Side-chain replacements in a nanobody directed at a HicB-like antitoxin

Target, a HicB-like antitoxin domain-containing protein from the Parcubacteria group (possibly a single domain): MNKKSQKILSYNAIFTPNEQKGFNVSFPDFPGCVTFGNSFEDAKRYAREALELWIEELNQNKVFFFK

Starting binder, a 126-residue nanobody (VHH): QVQLVESGGGLVQAGGSLRLSCAASGRTSFIFAMGWFRQAQGKEREFVATIILRGDSTYYTNSVKGRFTISRDDATNTVYLQMNSLKPEDTAIYYCAALVFGMPDSYSNPDDYRYWGQGTQVTVSS

The site on the target combines a helical face, running from Tyr46 to Gln60, with strand residues Asn24 and Val34 to Phe36 and the adjoining loops. The helix presents hydrophobic Ala50, Leu53 and Trp54 among acidic Glu49, Glu52, Glu56 and Glu57. All three binder CDR loops make contact. All structures and binding effects described here are computed, and none is measured experimentally.

Numbering is sequential along each chain and follows no antibody scheme. Replacements always refer to the binder. Each trial is built on and compared with the template, the best design so far, which is initially the starting binder.

Trial 1. p.Arg54Tyr + p.Gly102Val + p.Pro104Ser. In CDR2, Arg54 hydrogen-bonds to target Thr35, the Phe36 backbone and, through its own backbone, Asn38, and packs against Phe36 and Tyr46. In CDR3, Gly102 pairs backbone to backbone with target Val34, and Pro104 rests on Phe36. Computed binding goes down sharply. The variant has no reliable docking position. Losing arginine's hydrogen bonds or crowding the glycine site could each be responsible.

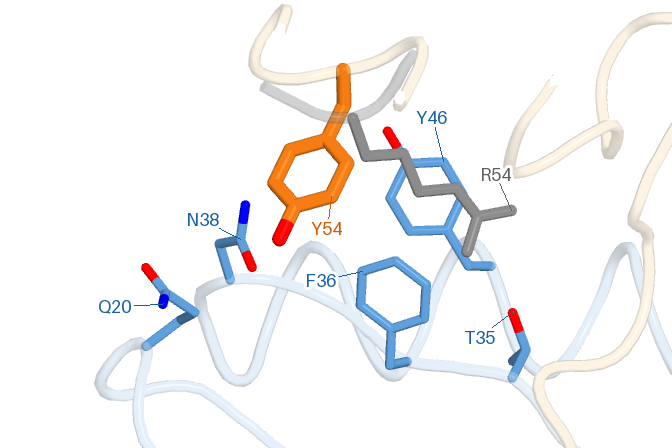
Close-up of p.Arg54Tyr overlaid on the template's pose, with the old side chain gray, the new one orange, and target Thr35, Phe36, Asn38 and Tyr46 blue. The close-ups each come from a single predicted structure, whose polar contacts are dashed; the text follows the consensus of the predictions, so the two can differ.

Trial 2. p.Phe30Val + p.Phe32Asp + p.Val100Arg. In CDR1, Phe30 lies against target Glu49 and Leu53, and Phe32 against Phe36; Val100 in CDR3 also touches Leu53. The variant ranks worse. Its placement is uncertain, but putting charges beside hydrophobic target residues is a plausible cost.

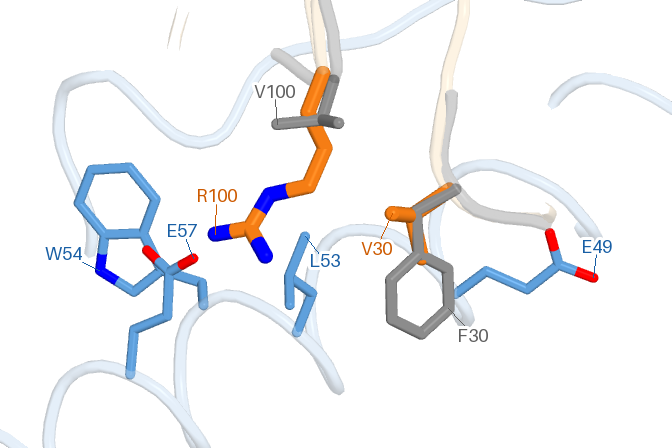
p.Phe30Val and p.Val100Arg overlaid on the template's pose, near target Glu49, Leu53, Trp54 and Glu57.

Trial 3. p.Arg54Thr + p.Val100Ala + p.Met103Thr + p.Pro104Ile. Arg54 bonds along the target strand, while Val100, Met103 and Pro104 touch target Leu53, Asn24 and Phe36, respectively. The set is predicted to be strongly deleterious. No dependable pose emerges. Threonine is probably too short to reproduce the arginine's bonds, although any of the replacements may contribute.

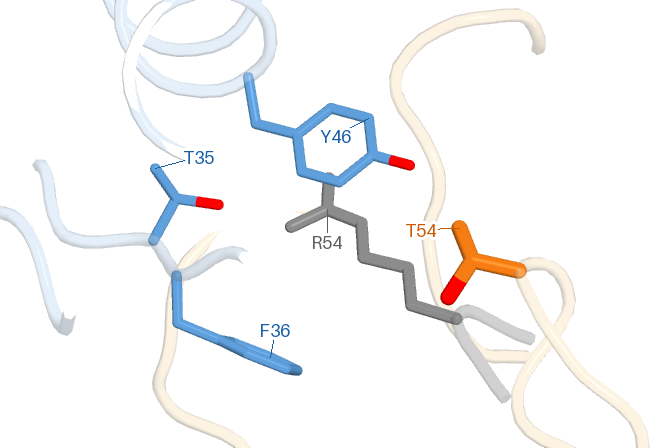
p.Arg54Thr beside target Thr35, Phe36 and Tyr46.

Trial 4. p.Phe32Leu + p.Val100Ser + p.Phe101Leu. Phe32 meets target Phe36, Val100 meets Leu53, and CDR3 residue Phe101 sits in a pocket formed by target Cys33, Ala50, Leu53 and Trp54. The variant underperforms by a wide margin in silico. Its contacts cannot be assigned with confidence. Every replacement reduces the nonpolar surface, which may leave this patch poorly covered.

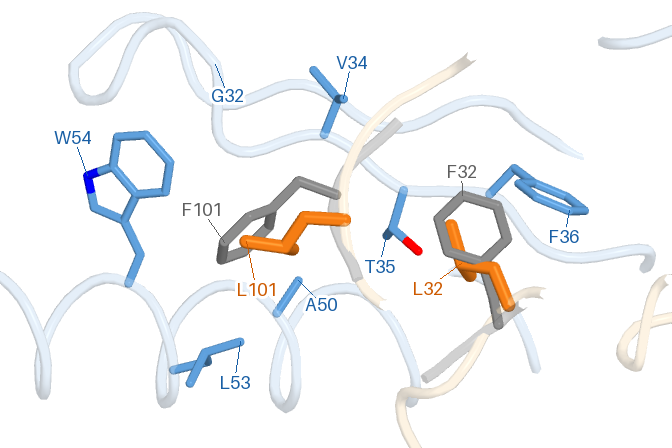
p.Phe101Leu and p.Phe32Leu with target Phe36, Ala50, Leu53 and Trp54.

Trial 5. p.Phe32Met. The original ring packs against target Phe36. Computed binding goes up, and this variant becomes the template. Met32 reaches both Thr35 and Phe36 of the target, and binder Met103 gains contact with Val34. A flexible, unbranched side chain may fit against the strand more easily than a rigid ring.

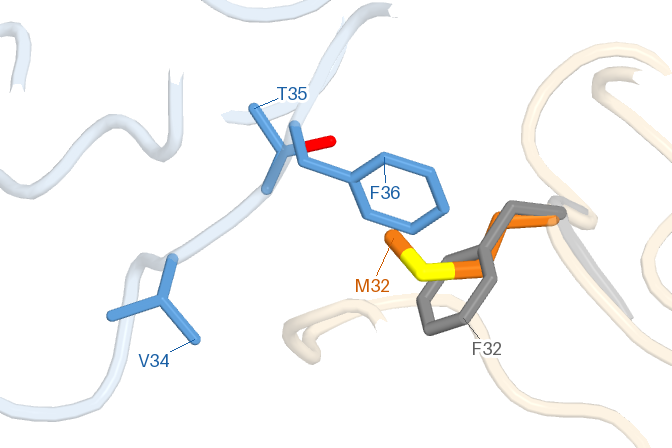
p.Phe32Met against target Val34, Thr35 and Phe36.

Trial 6. p.Ser29Phe + p.Ile52Leu + p.Phe101Leu + p.Tyr115Val. Ser29 in CDR1 has no consistent partner, and Ile52 in CDR2 only grazes target Phe36. Phe101 fills the pocket, and Tyr115 in CDR3 hydrogen-bonds to target Glu57. Together the replacements are predicted to destabilize the complex severely. The binding mode is unresolved. As in trial 4, the pocket loses its aromatic ring, and here the tyrosine hydroxyl goes too; either could matter.

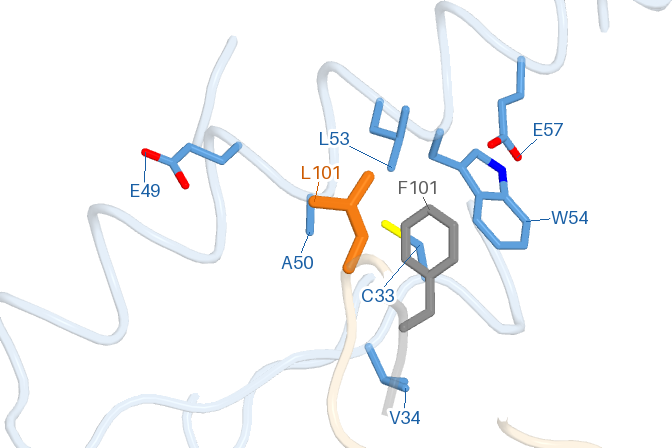
p.Phe101Leu overlaid on the template's pose, among target Cys33, Ala50, Leu53 and Trp54.

Trial 7. p.Phe30Met + p.Met32Ile + p.Arg54Asn + p.Pro104Asn. Phe30 covers target Glu49 and Leu53, Met32 and Arg54 engage Thr35 and Phe36, and Pro104 touches Gln20 and Phe36. This combination ranks far worse. It yields no trustworthy pose. As in trials 1 and 3, Arg54 and Pro104 change together, so their contributions cannot be separated.

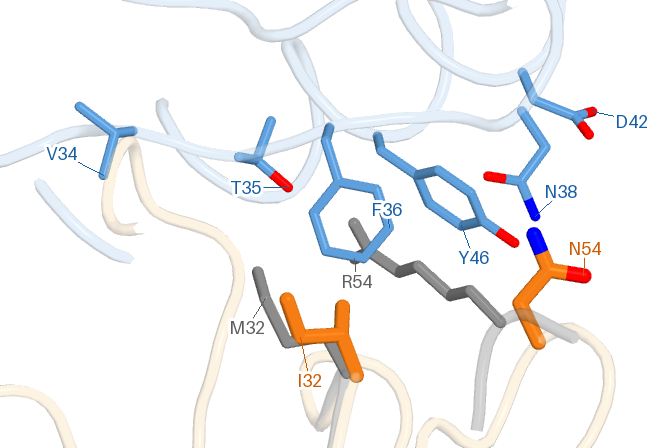
p.Arg54Asn and p.Met32Ile overlaid on the template's pose, near target Thr35, Phe36, Asn38 and Tyr46.

Trial 8. p.Phe101Trp. Phenylalanine contacts target Cys33, Ala50, Leu53 and Trp54. The replacement is predicted to be neutral, and the template stays. Tryptophan keeps those contacts, extends to target Glu57 and hydrogen-bonds to the Ala50 backbone. The pocket appears to accept a larger ring, although the added contacts bring no clear benefit here.

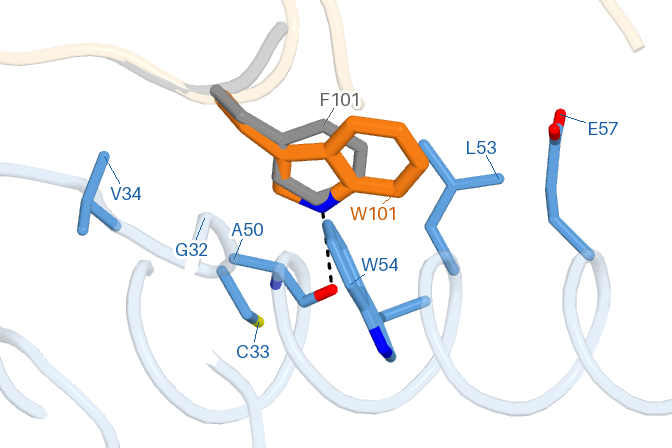
p.Phe101Trp among target Cys33, Ala50, Leu53, Trp54 and Glu57.

Trial 9. p.Phe30Leu + p.Gly102Asn + p.Pro104Ala + p.Tyr115Arg. Phe30 and Tyr115 contact the target helix, Gly102 pairs with target Val34, and Pro104 lies against Gln20 and Phe36. A large drop in computed binding follows. The binder cannot be placed reliably. Glycine and proline have unusual backbone preferences, so replacing both, as in trial 1, may distort CDR3.

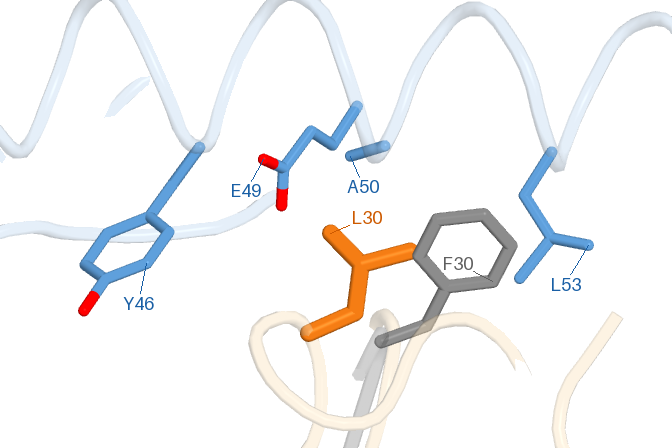
p.Phe30Leu beside target Tyr46, Glu49, Ala50 and Leu53.

Trial 10. p.Met103Ile. Methionine packs against target Asn24 and Val34. The variant ranks about level with the template and is not retained. Ile103 keeps only the Asn24 contact, and binder Val100 loses its contact with target Leu53. In this setting, those contacts seem to contribute little.

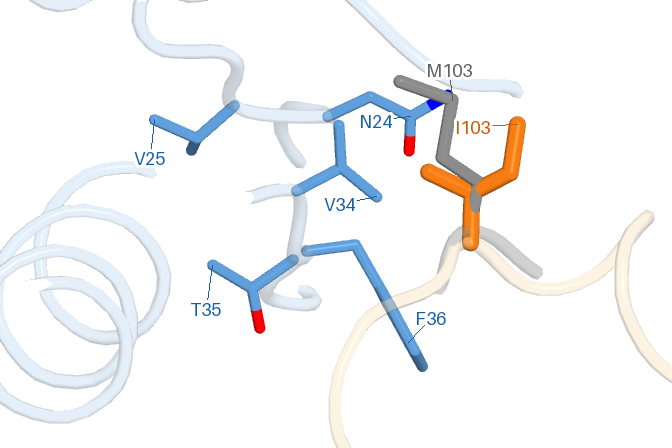
p.Met103Ile near target Asn24, Val34, Thr35 and Phe36.

Trial 11. p.Phe101Asn. The phenyl ring occupies the pocket between target Cys33 and the helix. This single replacement is predicted to be highly deleterious. Asparagine hydrogen-bonds to the target Val34 backbone and still touches Trp54, but gives up Cys33, Ala50 and Leu53. A small polar group apparently cannot compensate for lost hydrophobic packing.

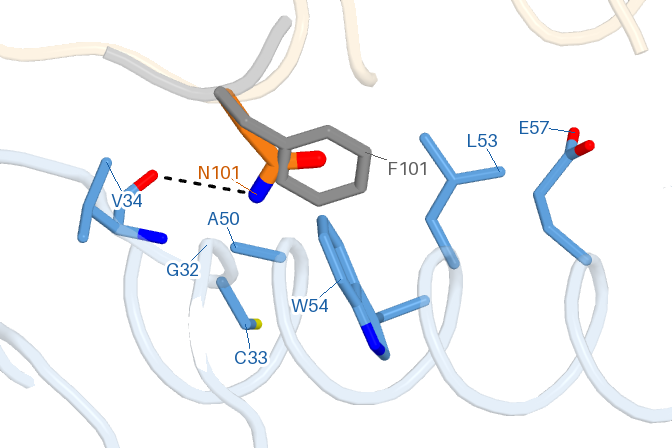
p.Phe101Asn with target Cys33, Val34, Ala50, Leu53 and Trp54.

Trial 12. p.Leu99Arg. Leu99 in CDR3 makes no persistent contact with the target. The variant underperforms in silico. Arginine finds no steady partner either, so the contacts do not explain the result.

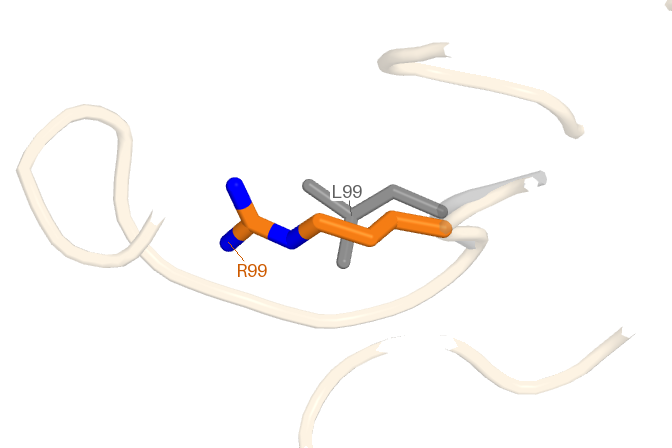
p.Leu99Arg, with no target residue close enough to be drawn.

Trial 13. p.Met32Gln + p.Ile52Gly + p.Leu99Arg + p.Met103Thr. Met32 touches target Thr35 and Phe36, Ile52 brushes Phe36, Leu99 has no stable partner, and Met103 touches Asn24 and Val34. Computed binding is essentially unchanged, and the template stays. Gln32 hydrogen-bonds to target Thr35 while still packing on Phe36. Gly52 makes no steady contact, Arg99 skims Phe36, and Thr103 keeps Asn24. Since p.Leu99Arg alone ranks worse, something else here may offset it.

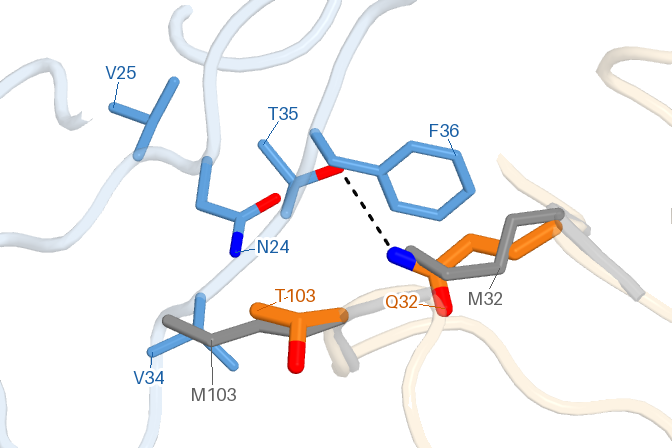
p.Met103Thr and p.Met32Gln near target Asn24, Val34, Thr35 and Phe36.

Trial 14. p.Phe30Ala + p.Met32Gln + p.Phe101Trp + p.Ser108Asn. Phe30 lies on target Glu49 and Leu53, Met32 on Thr35 and Phe36, and Phe101 in the pocket; Ser108 in CDR3 has no steady contact. The set is predicted to stabilize the complex and becomes the template. Ala30 retains target Glu49, Gln32 retains Phe36, and Asn108 stays free. Trp101 reaches target Glu57 and bonds to the Ala50 backbone. Binder Arg27 gains a salt bridge to target Glu49 and packing on Glu52, the backbone of framework Gln1 bonds to Glu56, and Pro104 leaves Phe36. A smaller residue 30 may let CDR1 settle against the acidic helix, but no replacement is isolated here.

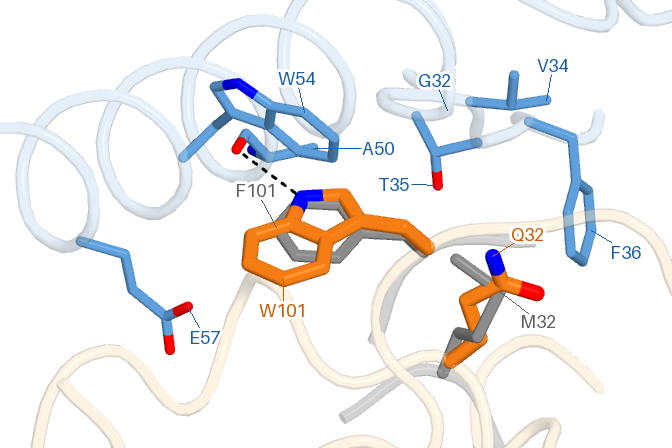
p.Phe101Trp and p.Met32Gln with target Phe36, Ala50, Trp54 and Glu57.

Trial 15. p.Trp101Phe. Tryptophan packs against target Cys33, Leu53, Trp54 and Glu57 and bonds to the Ala50 backbone. Computed binding goes down. Phenylalanine still occupies the pocket but lacks the hydrogen bond and the Glu57 contact, and binder Met103 loses target Phe36. Given trial 8, tryptophan's advantage seems to depend on the surrounding binder residues.

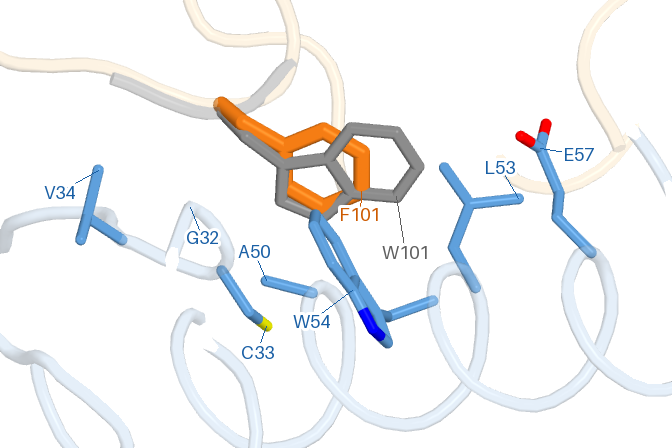
p.Trp101Phe among target Cys33, Ala50, Leu53, Trp54 and Glu57.

Trial 16. p.Asp56Ser + p.Val100Ile + p.Met103Ile. Binder Asp56 in CDR2 has no consistent contact, Val100 touches target Leu53, and Met103 touches Asn24 and Phe36. The variant outperforms the template in silico and replaces it. Ser56 remains free, Ile100 keeps Leu53, and Ile103 spans target Asn24, Val34, Thr35 and Phe36, while binder Tyr115 loses packing on Glu57. Broader strand coverage, or less negative charge near an acidic site, may help. Because p.Met103Ile alone is neutral in trial 10, it cannot simply be given the credit.

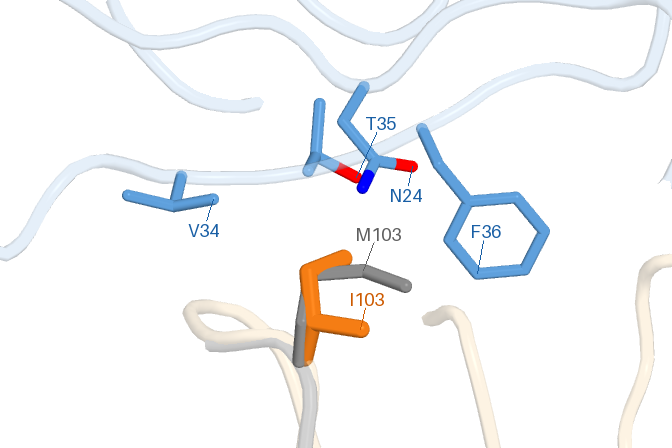
p.Met103Ile along target Asn24, Val34, Thr35 and Phe36.

Trial 17. p.Trp101Phe. In the current template, Trp101 touches target Cys33, Ala50, Leu53, Trp54 and Glu57 and keeps its bond to the Ala50 backbone. The reversion ranks worse. Phenylalanine loses that bond along with Leu53 and Glu57, although binder Gln1 gains contact with target Gln60. As in trial 15, the larger ring and its NH donor appear to suit this setting.

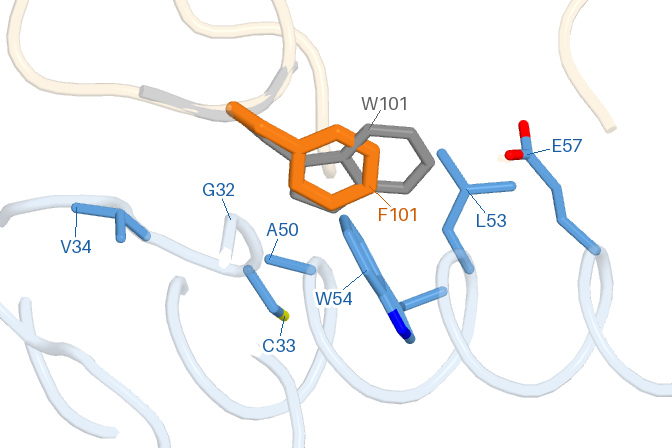
p.Trp101Phe in the pocket lined by target Cys33, Ala50, Leu53 and Trp54.

Trial 18. p.Gln32Arg + p.Trp101Phe + p.Ile103Gly + p.Ser106Glu. Gln32 rests on target Phe36, Trp101 fills the pocket, Ile103 covers the strands, and Ser106 in CDR3 has no steady partner. Computed binding goes down steeply. Arg32 packs on target Phe36 and Tyr46 and hydrogen-bonds to both. Binder Ile52 gains target Phe36 and Pro104 gains Gln20, but Arg54 loses its hold on Thr35 and Phe36 and ends up near the like-charged target Arg45. Phe101 makes fewer contacts, Gly103 scarcely reaches Phe36, and Glu106 stays free. Arg32 may displace Arg54, adding to the lost packing.

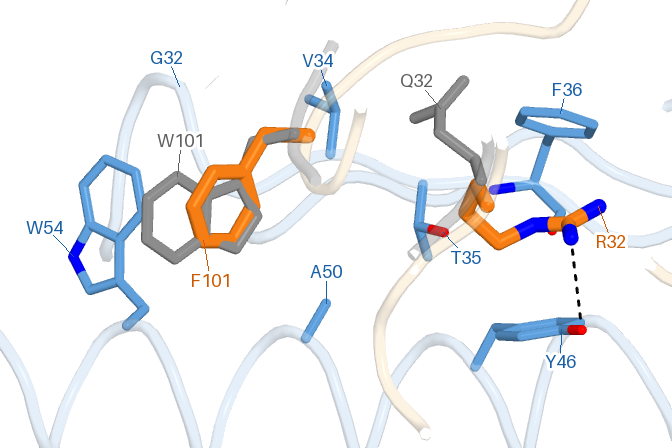
p.Trp101Phe and p.Gln32Arg with target Phe36, Tyr46, Ala50 and Trp54.

The best design overall is the variant from trial 16. It carries p.Phe30Ala + p.Phe32Gln + p.Asp56Ser + p.Val100Ile + p.Phe101Trp + p.Met103Ile + p.Ser108Asn, ranks far better than the starting binder, and has a confidently predicted interface.

Final binder: QVQLVESGGGLVQAGGSLRLSCAASGRTSAIQAMGWFRQAQGKEREFVATIILRGSSTYYTNSVKGRFTISRDDATNTVYLQMNSLKPEDTAIYYCAALIWGIPDSYNNPDDYRYWGQGTQVTVSS

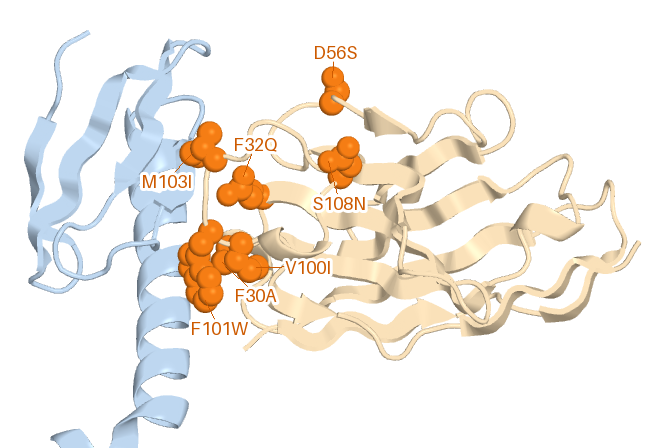
The whole final complex, with the target pale blue, the binder pale orange, and side chains that differ from the start as orange spheres.

Against this target, the predictions favor a large aromatic residue at binder position 101, filling the pocket of target Cys33, Ala50, Leu53 and Trp54. In the later templates tryptophan is preferred, probably helped by its bond to the Ala50 backbone. Aliphatic residues flank it, with Ile100 on target Leu53 and Ile103 across the strands. Position 32 suits an unbranched, uncharged side chain such as methionine or glutamine beside target Phe36, and position 30 can be small.

Polar contacts surround this core. Binder Arg27 forms salt bridges with target Glu49, Glu52 and Glu56, while binder Arg114 and Tyr115 engage Glu57. Binder Arg54 and Gly102 hydrogen-bond along the target strand.

The predictions argue against a small polar residue at 101 and against arginine alone at 99. Every variant that replaces Arg54, Gly102, Pro104 or Tyr115 ranks far worse, so these are best kept, although none is tested singly.